Side-chain replacements in an antibody Fv against a Bacillota protein

The target is a carboxymuconolactone decarboxylase-like domain-containing protein from Bacillota: MSYIDERKENGEMNKELVKSAPEIMKAFGDLHAEYTKESATTLVEKEMVALGISITIKCIPCMLAHITSFKKAGGTREQLVDVIKTCILMNGGPGTAYGAKALKMYDELD

The starting Fv, with heavy (HC) and light (LC) chains each numbered sequentially: VH: EVQLVESGAEVKKPGASVKVSCKASGYDIDDDDITWVRQAPGQGLEWMGWIKTYDGLMNYAQRLQGRVTMTTDTSTSTAYMELRSLRSDDTAVYYCAREIYRINGENVNALYPWGQGTLVTVSS VL: DIQMTQSPSSLSASVGDRVTITCRASQSVRKKLNWYQQKPGKAPKLLISAASILHSGVPSRFSGSGSGTDFTLTISSLQPDDFATYYCQQSYSSPYTFGQGTKLEIK

All structures and outcomes here are computed predictions, not measurements.

1. What happens with HC M58P and LC R30Y/I53V? HC Met58 rests against target Lys26, LC Arg30 pairs with target Glu38 and hydrogen-bonds to the Ser39 backbone, and LC Ile53 has no lasting contact. The modelled interface deteriorates, so the starting design remains the working design. No reliable pose emerges. Proline may distort CDR-H2, but the replacements cannot be judged separately.

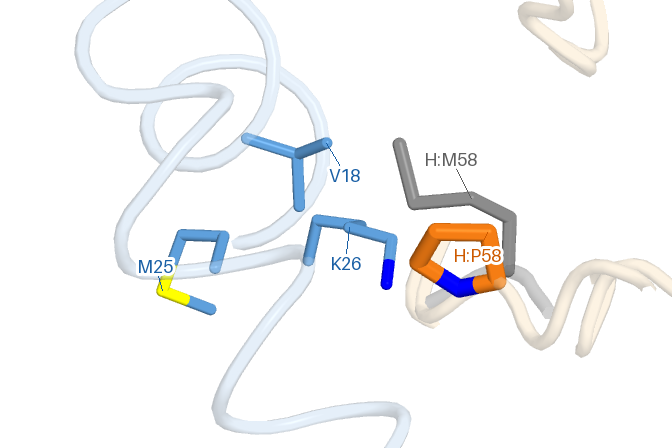
HC M58P near target Val18, Met25 and Lys26, with the old side chain gray, the new one orange and target residues blue. In every panel, a dashed line is a polar contact in that particular model; a bond that most other predictions lack is treated as absent in the text.

2. How does the design respond to HC D31Q and LC S94T? HC Asp31 forms a salt bridge with target Arg7 and a hydrogen bond from its backbone to Lys72, while LC Ser94 has no regular partner. This variant makes the modelled interface deteriorate and is dropped. Its placement is uncertain, though losing the charge opposite target Arg7 is a plausible cause.

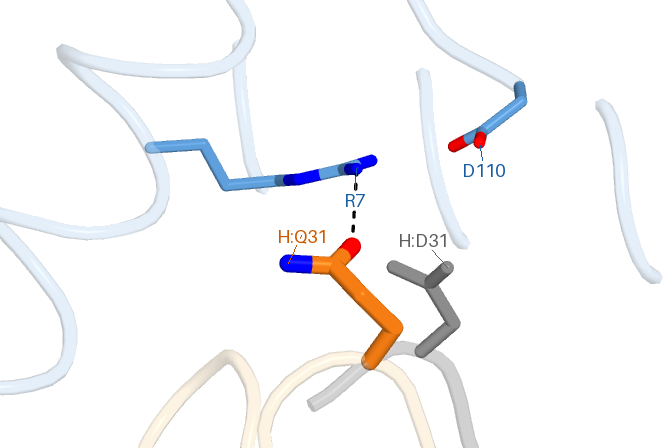
HC D31Q with target Arg7 and Asp110.

3. What do HC D30E and LC Y92W do? HC Asp30 makes no consistent contact. LC Tyr92, in CDR-L3, lies against target Glu38 and hydrogen-bonds to its backbone. Together they cause the modelled interface to deteriorate, and neither is kept. Without a dependable pose, crowding by the larger tryptophan is only a guess.

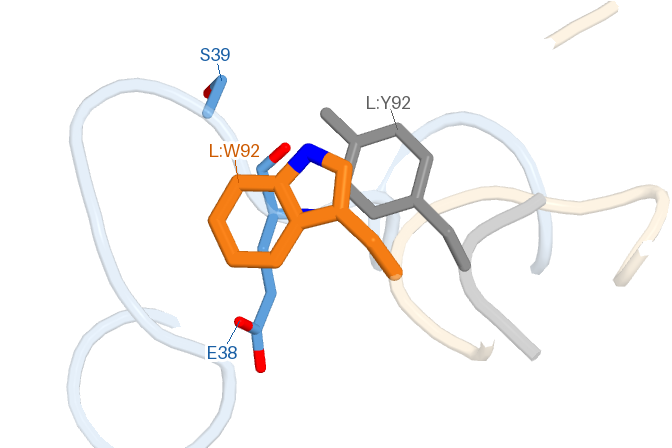
LC Y92W with target Glu38 and Ser39.

4. What comes of LC Y92N/Y96L? LC Tyr92 contacts target Glu38 as before, and LC Tyr96 grazes target Thr36. The modelled interface holds about level, and the working design stays. LC Asn92 still meets target Glu38 but lacks the backbone hydrogen bond, while LC Leu96 makes no steady contact. Neither aromatic ring appears essential.

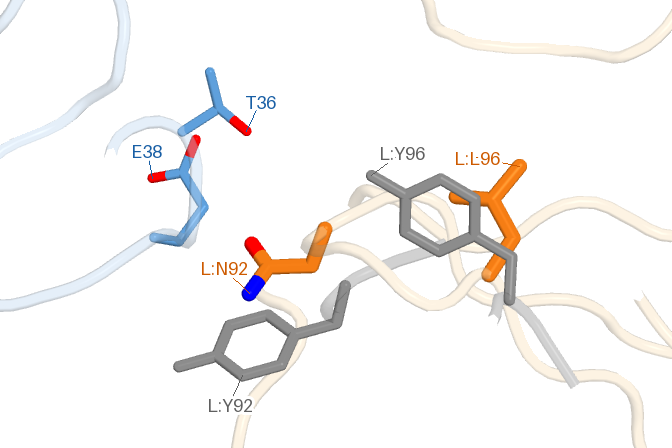
LC Y92N/Y96L with target Thr36 and Glu38.

5. And LC K32R/Y92Q? LC Lys32, in CDR-L1, only brushes target Glu38, the residue that LC Tyr92 leans on. The modelled interface improves, and this becomes the working design. LC Arg32 packs against target Glu38 and hydrogen-bonds to the Thr36 backbone. LC Gln92 keeps the bond to the target's Glu38 backbone and lies along both Lys37 and Glu38. Long polar side chains probably suit this charged loop and its exposed backbone, though the credit is shared. Elsewhere, HC Tyr54 gains a bond to the target's Arg7 backbone, and HC Gln65 loses its bond to target Lys26.

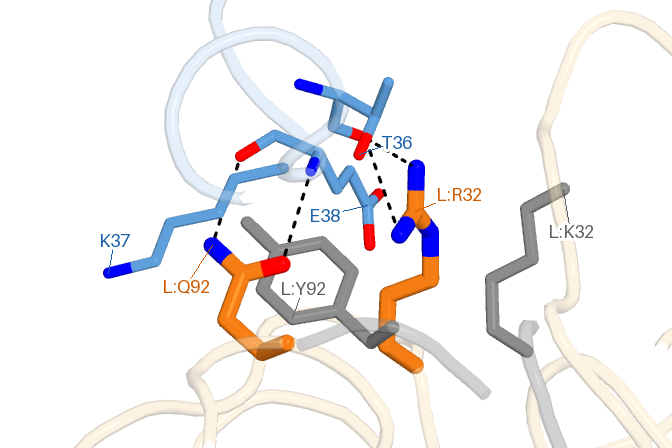
LC K32R/Y92Q with target Thr36, Lys37 and Glu38.

6. Where does HC K52R/L57Y/G105P lead? In CDR-H2, HC Lys52 meets target His32, and HC Leu57 nestles against target Phe28, Gly29 and His32. HC Gly105 skims target Thr42. The modelled interface deteriorates sharply, and the variant is discarded. No convincing pose is found. Larger side chains may crowd the target helix, or proline may misshape CDR-H3.

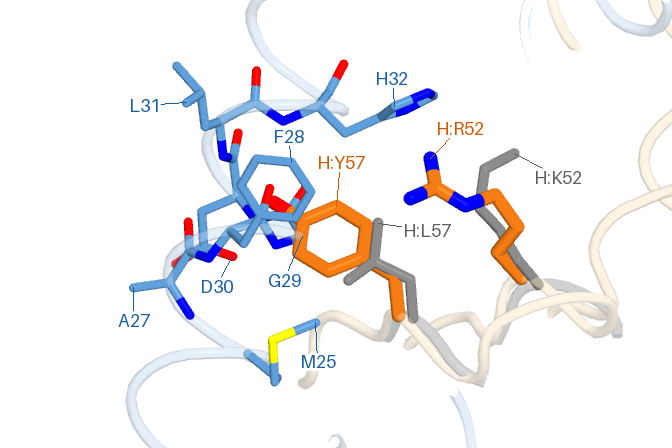
HC K52R/L57Y laid onto the earlier design's pose, with target Met25 and Ala27 through His32.

7. What is the effect of LC R30Y/Y96G? LC Arg30 now lies against target Glu38 and Ser39, bonding to the Ser39 backbone, and LC Tyr96 just reaches target Ala33. Little changes in the modelled interface overall, so neither replacement is adopted. LC Tyr30 retains only packing on target Glu38, and LC Gly96 has no steady contact. Gains elsewhere, including a salt bridge between HC Asp31 and target Lys72, may offset the losses.

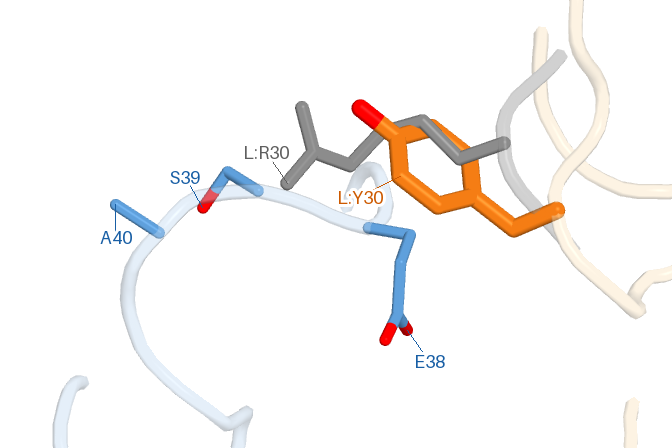
LC R30Y with target Glu38, Ser39 and Ala40.

8. What if LC R30Y comes with HC Y54M? LC Arg30 still contacts target Glu38 and Ser39. HC Tyr54, in CDR-H2, covers target Arg7 and Gly11 and bonds to the Arg7 backbone. Here the modelled interface improves, and both replacements enter the working design. HC Met54 settles along target Arg7 and Lys8, and LC Tyr30 against target Glu38. HC Arg102 gains packing on target Ala73 and Gly74, while HC Asp31 loses its salt bridge to target Arg7. Flexible methionine may fit the hydrocarbon stems of arginine and lysine better than a rigid ring, although it is never tested alone.

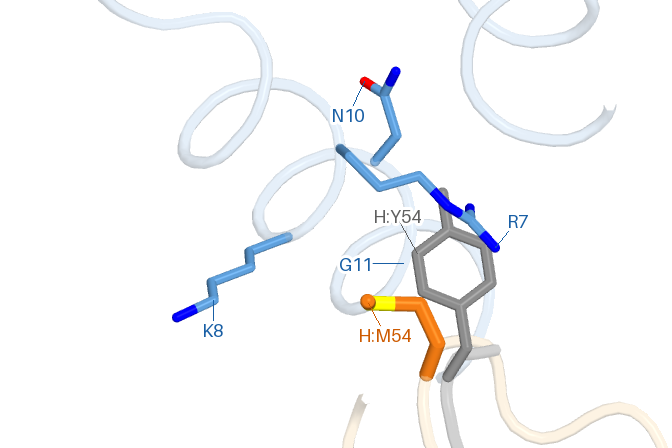
HC Y54M with target Arg7, Lys8, Asn10 and Gly11.

9. How do HC Y112D and LC H55L/S93E fare? HC Tyr112 and LC His55 have no regular target partners, while LC Ser93, in CDR-L3, hydrogen-bonds to target Lys37. The result is an improved modelled interface, and all three are carried forward. LC Glu93 packs against target Lys37 and forms a salt bridge with it, and framework residue HC Thr74 gains a bond to target Lys15. The charge pair is the likeliest explanation, but HC Asp112 and LC Leu55, still without steady contacts, could contribute indirectly.

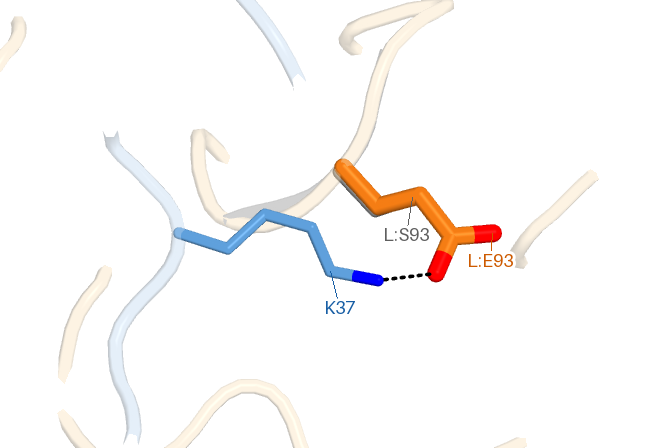
LC S93E with target Lys37.

10. What follows from HC K52L/E99I? HC Lys52 now only grazes target His32, and HC Glu99 has no lasting contact. The modelled interface is essentially unchanged, as the working design remains in place. HC Leu52 packs against target His32, and HC Ile99 finds no partner. That extra packing may be cancelled by losses between HC Asp28 and target Lys8, and between HC Asp55 and target Gly11.

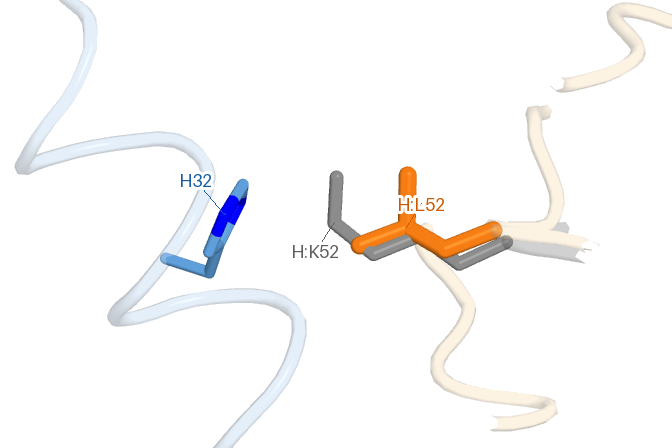
HC K52L with target His32.

11. What about HC K52L/N104R? HC Lys52 again brushes target His32, while HC Asn104, in CDR-H3, has no consistent partner. With this pairing the modelled interface deteriorates, and the variant is set aside. HC Leu52 meets target His32, HC Arg104 makes no steady contact, and HC Asp55 again slips off target Gly11. Comparison with the previous variant casts suspicion on the arginine, but the contacts do not explain the difference.

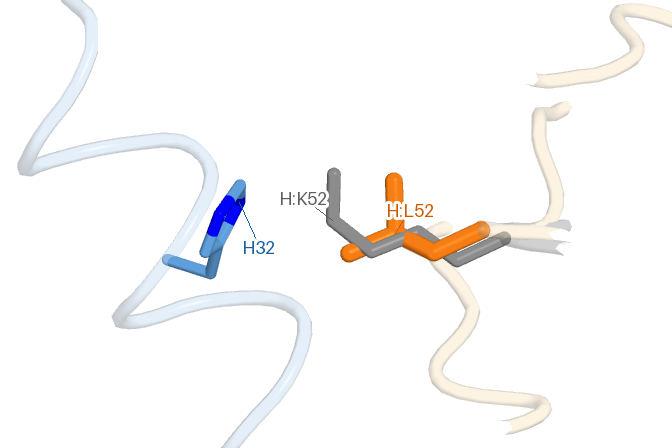
HC K52L with target His32.

12. What does HC W50R/N107L bring? HC Trp50 rests on target Ala33, and HC Asn107 on target Ala73. The modelled interface deteriorates, so the working design stands. HC Leu107 reaches target Leu43 as well as Ala73, but HC Arg50 loses hold of the target, and HC Leu57 comes away from target His32. Trading a broad ring for a charge may unsettle CDR-H2 more than the added CDR-H3 packing can repay.

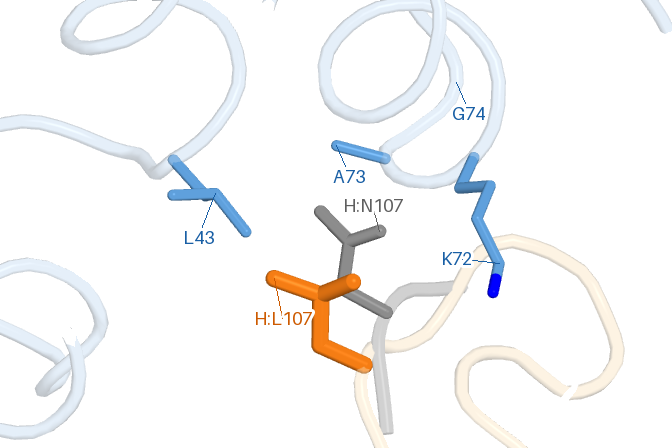
HC N107L with target Leu43, Lys72, Ala73 and Gly74.

13. What results from HC D55I and LC Y30E/R32L? HC Asp55 sits against target Gly11 and Asn14, its backbone bonded to Asn14. LC Tyr30 touches target Glu38. LC Arg32 forms a salt bridge with that glutamate, packs along target Lys37 and Glu38, and bonds to the Thr36 backbone. A large deterioration of the modelled interface follows, and nothing is retained. No trustworthy pose is available, but removing a positive charge and adding a negative one beside target Glu38 is probably unfavorable.

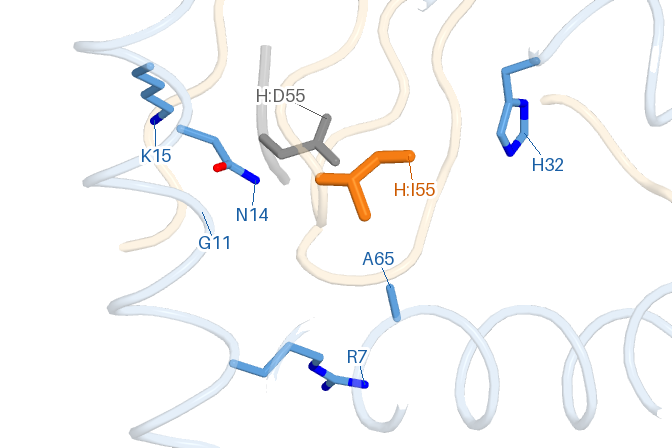
HC D55I with target Arg7, Gly11, Asn14, Lys15, His32 and Ala65.

14. What changes with HC D31G/L57T? HC Asp31 bonds through its backbone to target Lys72, and HC Leu57 fits against target Phe28, Gly29 and His32. The modelled interface deteriorates markedly, and both replacements are left behind. HC Gly31 preserves the backbone bond, but HC Thr57 reaches only target Phe28. Contacts with target Lys8, Lys15 and Lys26 are also lost elsewhere. Threonine is probably too short and polar for this patch, though glycine may also loosen CDR-H1.

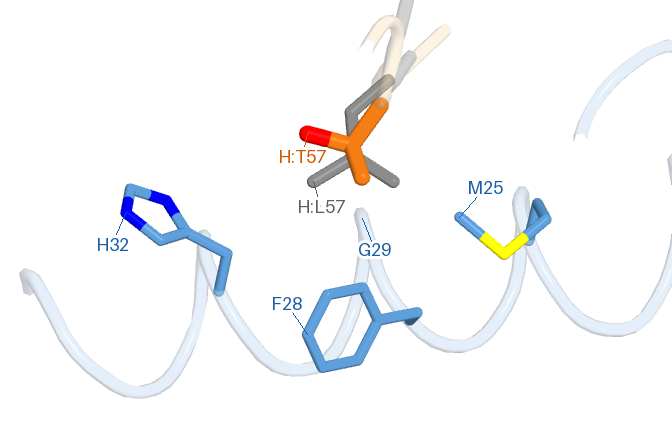
HC L57T with target Met25, Phe28, Gly29 and His32.

The best design overall is variant 9, carrying HC Y54M/Y112D and LC R30Y/K32R/H55L/Y92Q/S93E. Its modelled interface is far better than the starting one, though predicted with only moderate confidence.

Its sequence is: VH: EVQLVESGAEVKKPGASVKVSCKASGYDIDDDDITWVRQAPGQGLEWMGWIKTMDGLMNYAQRLQGRVTMTTDTSTSTAYMELRSLRSDDTAVYYCAREIYRINGENVNALDPWGQGTLVTVSS VL: DIQMTQSPSSLSASVGDRVTITCRASQSVYKRLNWYQQKPGKAPKLLISAASILLSGVPSRFSGSGSGTDFTLTISSLQPDDFATYYCQQSQESPYTFGQGTKLEIK

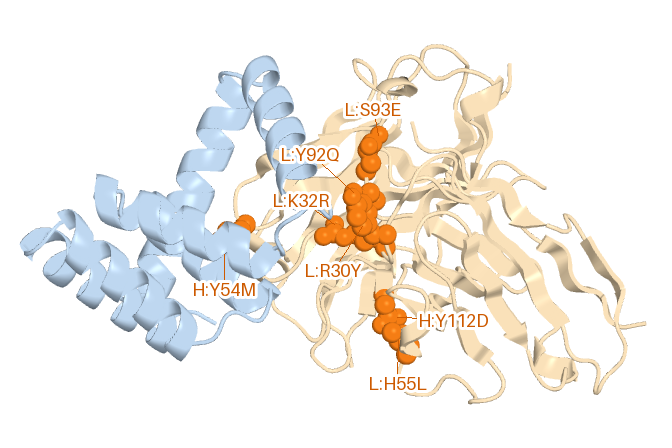
The whole final complex, with the target pale blue, the binder pale orange and side chains that differ from the start as orange spheres.

So what does this target want from a binder? At its Thr36 to Glu38 stretch, the predictions favor long polar side chains and complementary charges: LC Arg32 facing target Glu38, LC Glu93 facing target Lys37, and LC Gln92 bonding to the backbone. On the target's helices they favor fitted nonpolar groups: HC Met54 along Arg7 and Lys8, HC Leu57 against Phe28, Gly29 and His32, and HC Trp50 over Ala33. HC Asp31, Thr53 and Asp55 add hydrogen bonds through their backbones to target Lys72, Lys15 and Asn14, respectively, while CDR-H3 covers target Lys72 to Gly74.

Because every variant combines replacements, the cautions are tentative. The predictions disfavor variants that put tyrosine or threonine at HC 57, replace HC Asp31 or Trp50, introduce proline into these heavy-chain loops, or shift the charge beside target Glu38 toward negative.